The target is a DUF4065 domain-containing protein.

Target sequence: MPYSPTSVANYFIDKYGKNGQLTPMKLLKLTYIAYGWFLAVTENKEKLLSEKPVAWDMGPVFPSLYSDLKRNYTDFNIKTKIPTPVKEHVSERDAKFLDRIWNIYGRYDGVYLSALTHQENTPWQEVYCKGCNSILDDDTIYNHYKEKLDKSKDNK

Starting minibinder sequence: MSQEQKDFLMKDLKKYRINIKPLFKELQVSPKEAEEFLKEFIEFYNLLENTDPKTEEWYKYLDMLMKNLGKLLKIVERGEERLAAQ

Computed backbone of the complex, before any changes:
């Protein structure tokens, strides 16, 4: 089931916030990275999130999550969930997927994760223009993360 | 970029110079390499902090910061390769 970006961010906050040193940028980038890998592991047949990311100056962002983070936090050590009018339960399958994303990326801060998604030959680079709020389409994101997935299998 | 967006971004960047140090230690990045990277990062951070985000100069400095962060990705990749070889 597609979740809101804030529901996925809340999963990370609830499970990892006490020890994860979470910042808004880290949550924004983890949520995007999770979106991209989910497209890859489901062969572009399922979407993790109900929204598409947008190309901003510091990389891909879900604008609704940015707004929720900005509204709810003034210190950048996030430990408590964002209040939401509707609580979405992350399924056991999707929770296992999100935990794998954390195991790979959770050690890095948001600035490092922003650098990863802001590089040449990324979906962001293909569509970014200053002030355009260009949407990153699923096919471009899928191709990028599918290539990464295929490389990881080749190392076996 | 709006001033509000700049203020939000600069808070994350301010924490970064503290938050990256444990990773450099874990990856056994030499003190010299870590200091050189952080000196350059701080230089661009200060340029951004003192620049109006609605100007072309802001975007020039932002691009420079992002290129500096590209060097970070290489530092981390080398450190991880070094540890995997041990």
């Amino acid at each position: 089931m597609p979740y809101s970006p804030t529901s996925v961010a809340n999963y990370f906050i609830d499970k990892y916030g006490k020890n994860g040193q979470l910042t808004p940028m880290k949550l924004l980038k983890l949520t995007y990275i999770a979106y991209g890998w989910f497209l890859a592991v489901t062969e572009n047949k399922e979407k993790l999130l109900s929204e598409k990311p947008v190309a901003w100056d510091m990389g891909p962002v879900f604008p609704s999550l940015y707004s929720d983070l900005k509204r709810n936090y003034t210190d950048f050590n996030i430990k408590t969930k964002i209040p939401t009018p509707v609580k979405e339960h992350v399924s056991e399958r999707d929770a296992k997927f999100l935990d794998r994303i954390w195991n790979i990326y959770g050690r890095y801060d948001g600035v490092y994760l922003s650098a990863l998604t802001h590089q040449e030959n990324t979906p962001w680079q293909e569509v970014y223009c200053k002030g355009c709020n260009s949407i990153l389409d699923d096919d471009t994101i899928y191709n990028h993360y599918k290539e990464k997935l295929d490389k990881s299998k080749d190392n076996k | 970029m709006s001033q509000e967006q700049k203020d939000f971004l600069m808070k994350d960047l301010k924490k970064y110079r503290i938050n990256i140090k444990p990773l450099f230690k874990e990856l056994q990045v030499s003190p010299k390499e870590a200091e050189e990277f952080l000196k350059e990062f701080i230089e661009f951070y200060n340029l951004l902090e003192n620049t109006d985000p609605k100007t072309e100069e802001w975007y020039k400095y932002l691009d420079m910061l992002m290129k500096n962060l590209g060097k970070l990705l290489k530092i981390v990749e080398r450190g991880e390769e070094r540890l995997a070889a041990q």

Every structure and binding effect described here is a computational prediction, not a measurement.

## Variant 1: D12E

Problem: In the starting design, our first baseline, helix 1 residue D12 hydrogen-bonds to target T23 and the M25 backbone while resting against M25 and F76. Is D12E expected to enhance or reduce affinity?

Solution: It is expected to enhance affinity, and joins the baseline. E12 keeps the same partners, while binder F8 gains contact with target L28, and binder K15 with target T23. Glutamate's extra carbon may preserve the hydrogen bonds while letting the helix settle more comfortably.

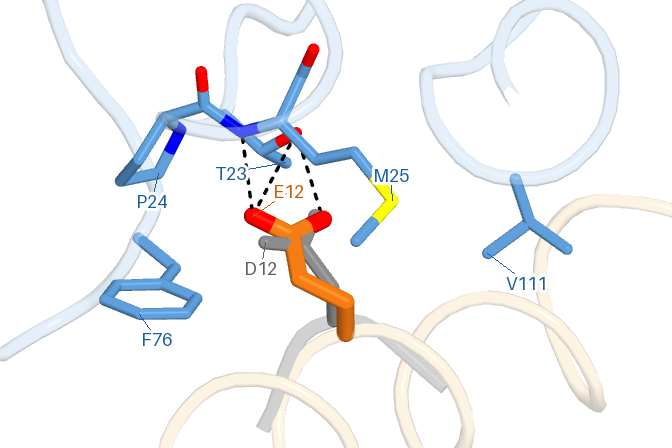
D12E, with the old side chain in gray, the new one in orange, and target residues including T23, M25 and F76 in blue. Only one of the repeated predictions is pictured each time, with dashes for its possible hydrogen bonds; the text goes by what most predictions agree on, which may be fewer bonds.

## Variant 2: E12D, L69I, V76M

Problem: Binder E12 hydrogen-bonds to target T23 and M25. On helix 3, L69 touches target V111 and A115, and V76 touches target Y112. Do E12D, L69I and V76M bring stronger predicted binding than the baseline's?

Solution: No, predicted binding weakens sharply. D12 lacks the bond to target M25, and I69 trades target V111 for Y112. M76 spreads across target Y105, Y108, Y112, L113 and L116, while binder E80 loses its links to target R107 and Y108. Undoing D12E probably hurts, and the long methionine may displace E80, but the effects cannot be separated.

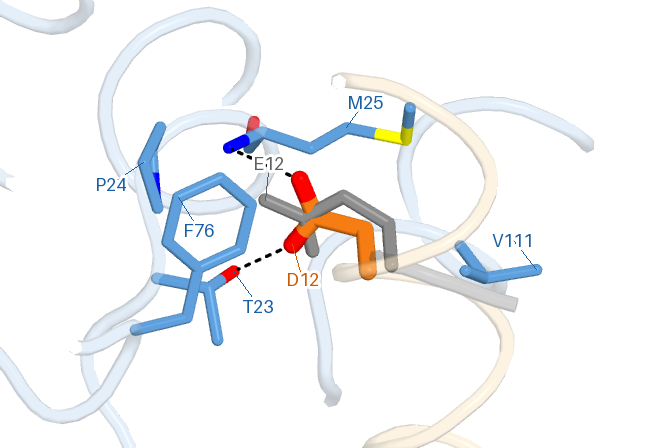
E12D beside target T23, M25 and F76.

## Variant 3: M1H

Problem: M1, in the binder's opening loop, lies against target D57. Does M1H impair modelled binding?

Solution: Yes, modelled binding is impaired, so methionine stays. H1 finds no lasting partner, and binder Y59 loses its hydrogen bond to target D57, although binder L62 now touches that aspartate. A flexible methionine may fit this edge better than a histidine ring.

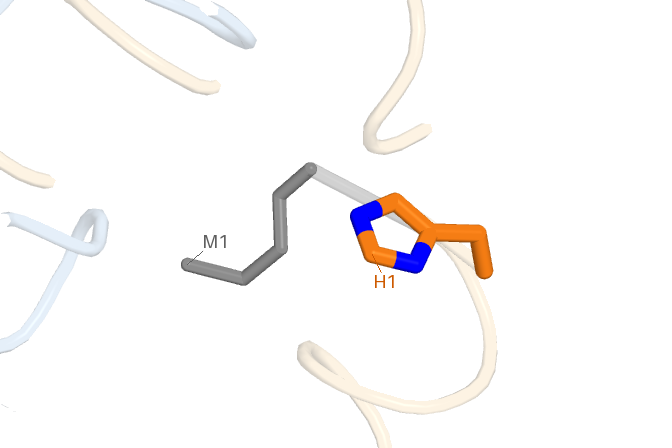
M1H, with the old binder laid onto the new pose and no target residue close enough to draw.

## Variant 4: K15I, K67A, L73I

Problem: K15 on helix 1 touches target T23 and F76. On helix 3, K67 has no steady partner, while L73 sits against target Y112, A115, L116 and Q119. True or false: with K15I, K67A and L73I, predicted binding falls below the baseline's.

Solution: False; it is predicted to bind better, and all three mutations carry forward. Both isoleucines keep their predecessors' partners, A67 stays off the target, and binder M66 gains contact with target A115. Isoleucine may fit these largely nonpolar patches more snugly, though no single mutation can claim the credit.

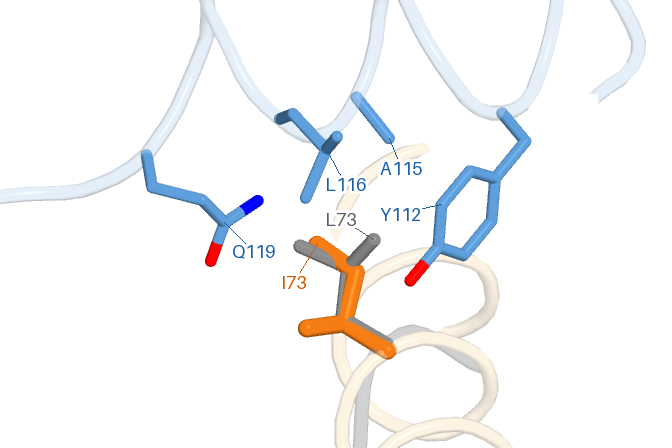
L73I among target Y112, A115, L116 and Q119.

## Variant 5: M66Y

Problem: Binder M66, on helix 3, contacts target M58, A115 and H118. If we introduce M66Y, should we expect the binder to improve?

Solution: Yes, improvement is expected, and this becomes the baseline. The tyrosine leaves target M58, keeps A115 and H118, and hydrogen-bonds to S114. Elsewhere, binder E4 gains a hydrogen bond to the target's own Y66, and binder Q5 meets target W56. The likely advantage is a ring that preserves packing while delivering a hydroxyl to a polar partner.

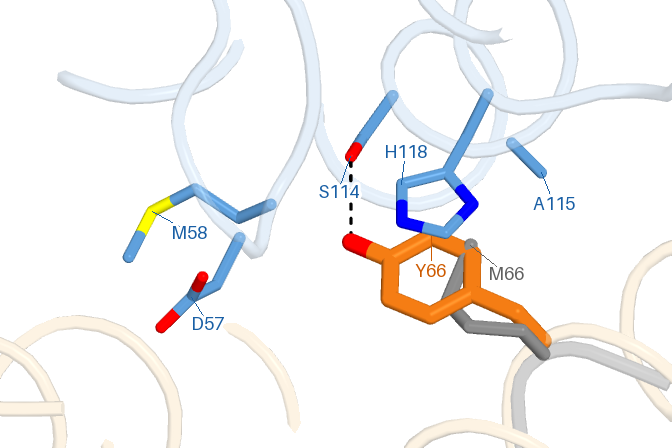
M66Y near target M58, S114, A115 and H118.

## Variant 6: Q5N, L9S, L69I

Problem: On helix 1, Q5 rests on target W56 and L9 just grazes target M25 and M58. Binder L69 contacts target V111 and A115. Are Q5N, L9S and L69I together expected to enhance or reduce affinity?

Solution: They are expected to reduce it, and are dropped. S9 and the N5 backbone hydrogen-bond to target Y66, and I69 keeps the leucine's partners. However, binder E4 loses target Y66 and approaches the negatively charged D57, which also loses contact with binder M1. Charge repulsion in this rearranged region may outweigh the new bonds, but no mutation is isolated.

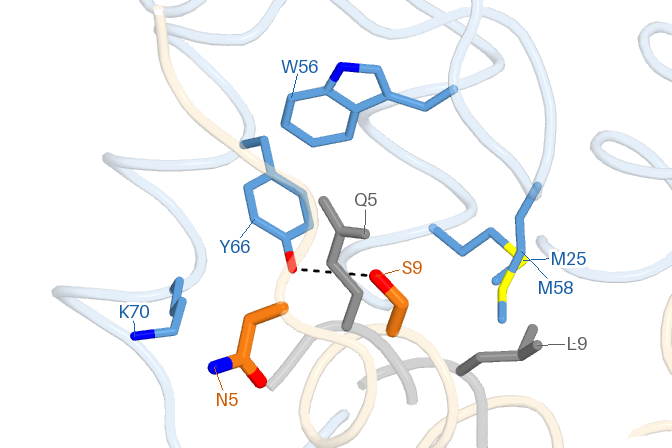
Q5N and L9S with target W56, M58, Y66 and K70.

## Variant 7: Y66W

Problem: Binder Y66 hydrogen-bonds to target S114 and lies against A115 and H118. Does Y66W bring stronger predicted binding than the baseline's?

Solution: No, predicted binding weakens, so tyrosine stays. Tryptophan covers target M58, S114, A115 and H118 but makes no hydrogen bond to S114. Methionine also lacks that bond and also trails tyrosine, suggesting that the hydroxyl matters more than bulk.

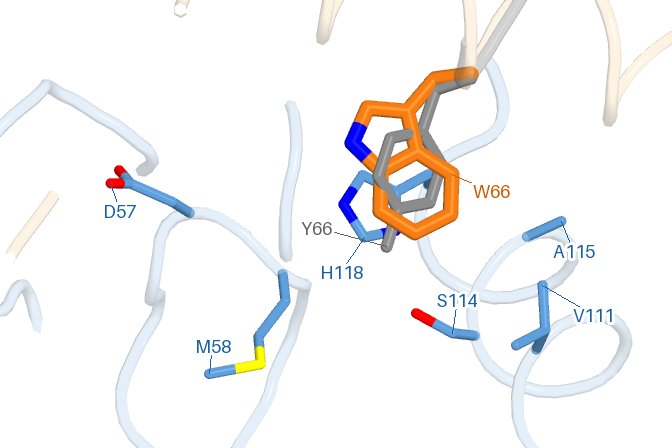
Y66W near target M58, S114, A115 and H118.

## Variant 8: A67K

Problem: Binder A67 makes no lasting contact with the target. Does A67K, which restores the starting lysine, impair computed binding?

Solution: No; computed binding is left intact, and the baseline keeps alanine. Lysine finds no partner either. The gain in variant 4 therefore probably comes from K15I, L73I or both.

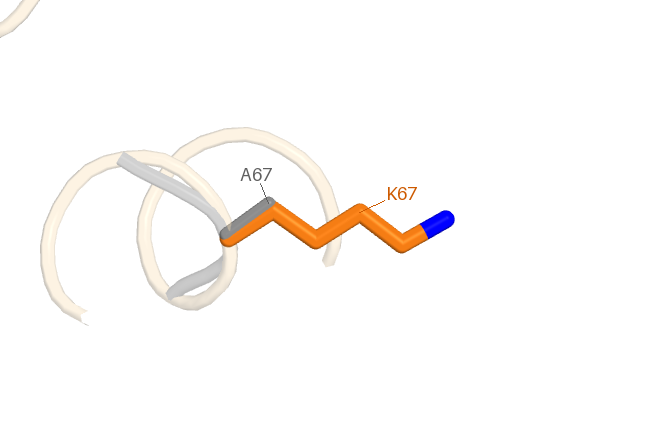
A67K, with no target residue near enough to show.

## Variant 9: Q5E

Problem: Binder Q5 leans on target W56. True or false: with Q5E, the binder is no longer predicted to bind as well as the baseline.

Solution: False; it is predicted to bind about as well, and Q5 stays. Glutamate only brushes target W56, M58 and Y66, so the glutamine's packing seems to contribute little.

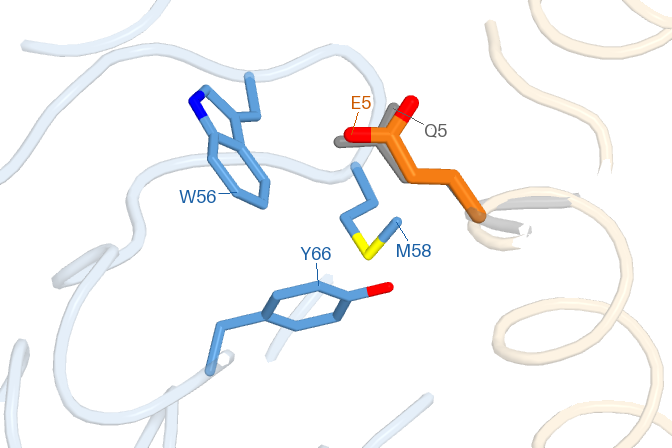
Q5E beside target W56, M58 and Y66.

## Variant 10: E4L, F8A, L72V

Problem: On helix 1, E4 forms a salt bridge with target K70 and a hydrogen bond with target Y66, while F8 nestles among target P24, M25, L28, M58, Y66 and F76. On helix 3, L72 touches target Y112. If we introduce E4L, F8A and L72V, should we expect improvement?

Solution: No, expect no meaningful change; the baseline stands. L4 merely touches target K70, A8 contacts only target Y73, and V72 stays on target Y112. Binder M1 and L9 pick up target M58, which may compensate, but the contacts do not really explain why losing the ring and salt bridge costs so little.

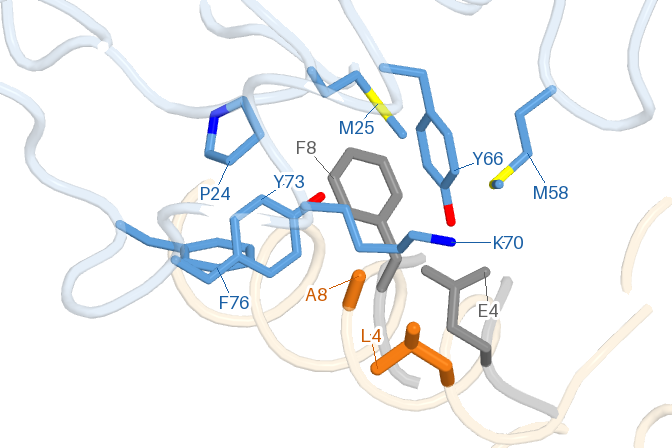
F8A and E4L with target P24, M25, M58, Y66, K70, Y73 and F76.

## Variant 11: K11R

Problem: K11, on helix 1, hydrogen-bonds to the target's T74 backbone and lies along F76. Is K11R expected to enhance or reduce affinity?

Solution: It is expected to do neither, so lysine remains. Arginine makes the same contacts, presumably because both residues offer a long chain tipped with a hydrogen-bond donor.

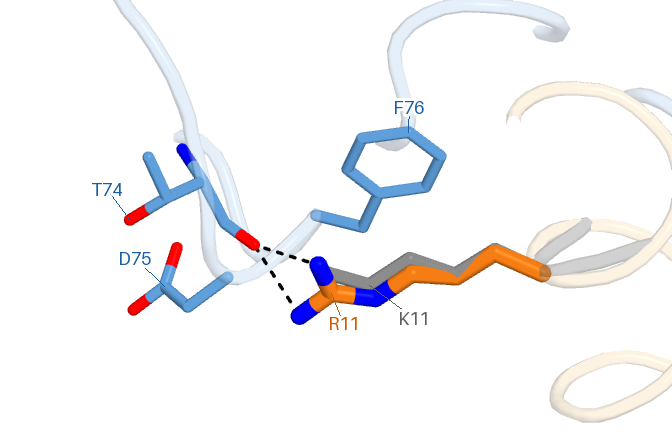
K11R next to target T74, D75 and F76.

## Variant 12: E26Q

Problem: E26, on helix 1, forms a salt bridge with target R107. Does E26Q bring stronger modelled binding?

Solution: No; modelled binding roughly matches the baseline, which keeps E26. The neutral glutamine loses the bridge and gains nothing in return. Water may compete for these charges, leaving the pair little net value.

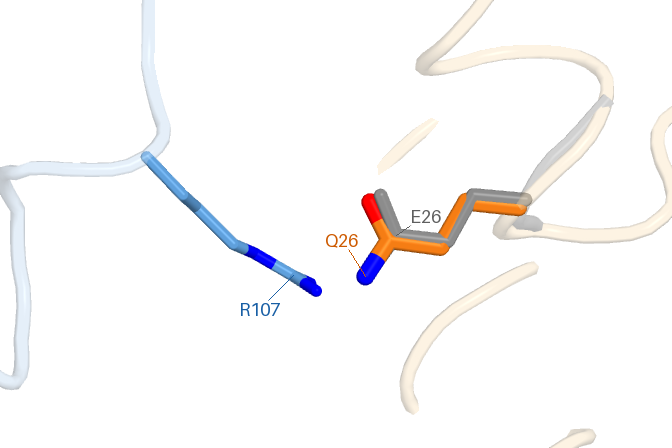
E26Q alongside target R107.

## Variant 13: E36K

Problem: E36, on the binder's helix 2, has no steady target partner. Does E36K impair predicted binding?

Solution: No; predicted binding is essentially unchanged, as is the baseline. Lysine also stays clear of the target, which probably explains why reversing the charge is tolerated.

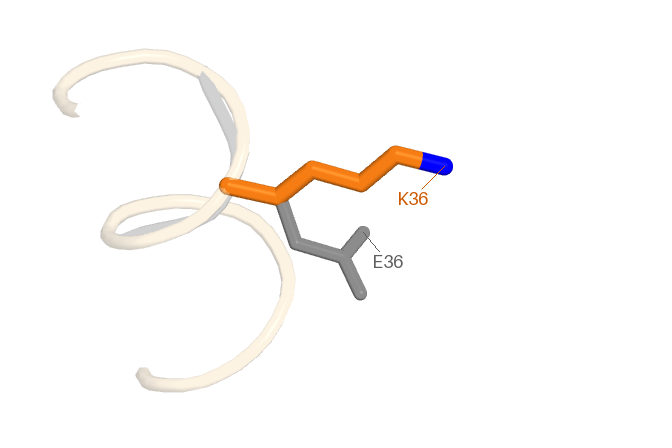
E36K, with no target residue within drawing range.

## Variant 14: E12A, Y16M, L23V

Problem: Binder E12 hydrogen-bonds to target T23 and M25 but sits near the like-charged D109. Further along helix 1, Y16 contacts target D109 and V111, and L23 skims target R107. True or false: E12A, Y16M and L23V leave predicted binding below the baseline's.

Solution: False; predicted binding is about the same, and none is adopted. A12 retains only packing against target M25, M16 keeps the tyrosine's partners, and V23 has none. Relief from charge repulsion might offset the lost hydrogen bonds, though the accompanying mutations cloud that reading.

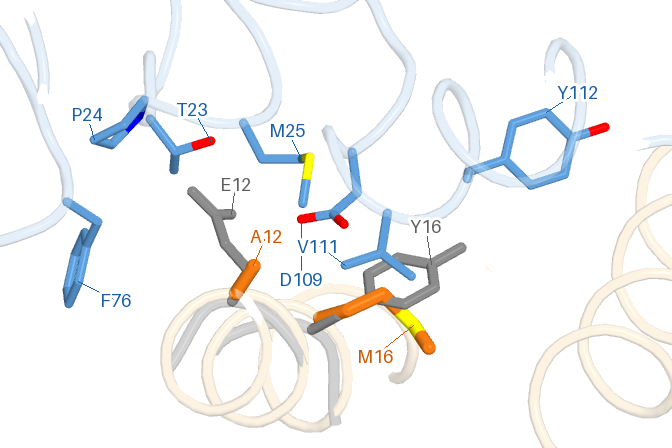
E12A and Y16M with target T23, M25, F76, D109 and V111.

## Variant 15: I15T

Problem: Binder I15 rests against target F76. If we introduce I15T, should we expect a better binder?

Solution: No, expect little change, and I15 stays. The smaller, more polar threonine loses that contact at no clear cost. This hints that L73I drives the gain in variant 4, although it is never tested alone.

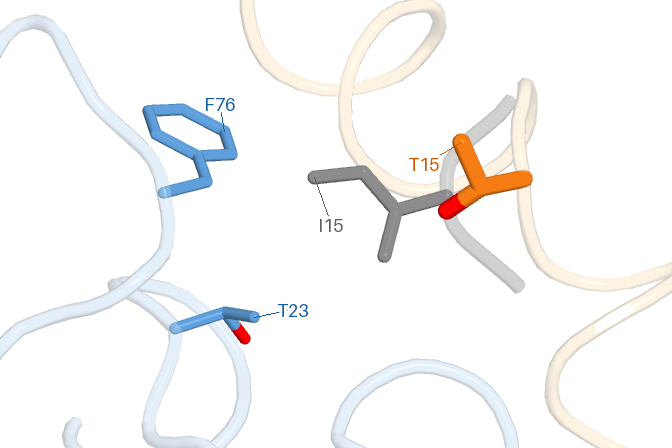
I15T near target T23 and F76.

## What this target wants

The best design overall is variant 5, which carries D12E, K15I, M66Y, K67A and L73I and is predicted to bind far better than the start.

Final sequence: MSQEQKDFLMKELKIYRINIKPLFKELQVSPKEAEEFLKEFIEFYNLLENTDPKTEEWYKYLDMLYANLGKLIKIVERGEERLAAQ

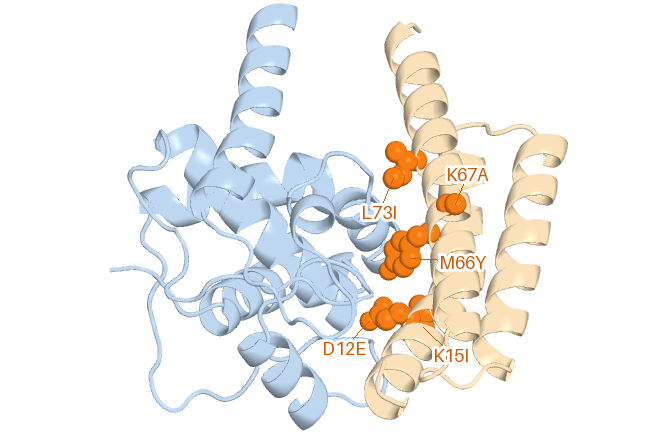
The final complex, with the target in pale blue, the binder in pale orange, and side chains that differ from the start as orange spheres.

Binder helices 1 and 3 carry the interface. The predictions most clearly favor tyrosine at 66, which packs against target A115 and H118 while bonding to S114. At 12, facing target T23 and M25, they favor glutamate over aspartate, although alanine is tolerated in combination. They also favor designs with compact nonpolar residues, L69, I73 and V76, along the target helix bearing V111, Y112, A115 and L116.

The predictions argue against histidine at binder position 1, tryptophan at 66, and both combinations containing L69I, where new contacts come at the expense of existing polar ones. The single mutations tried at binder positions 5, 11, 15, 26, 36 and 67 matter little. Additional contacts alone do not improve predicted binding here; side-chain reach and well-placed hydrogen bonds appear to count for more.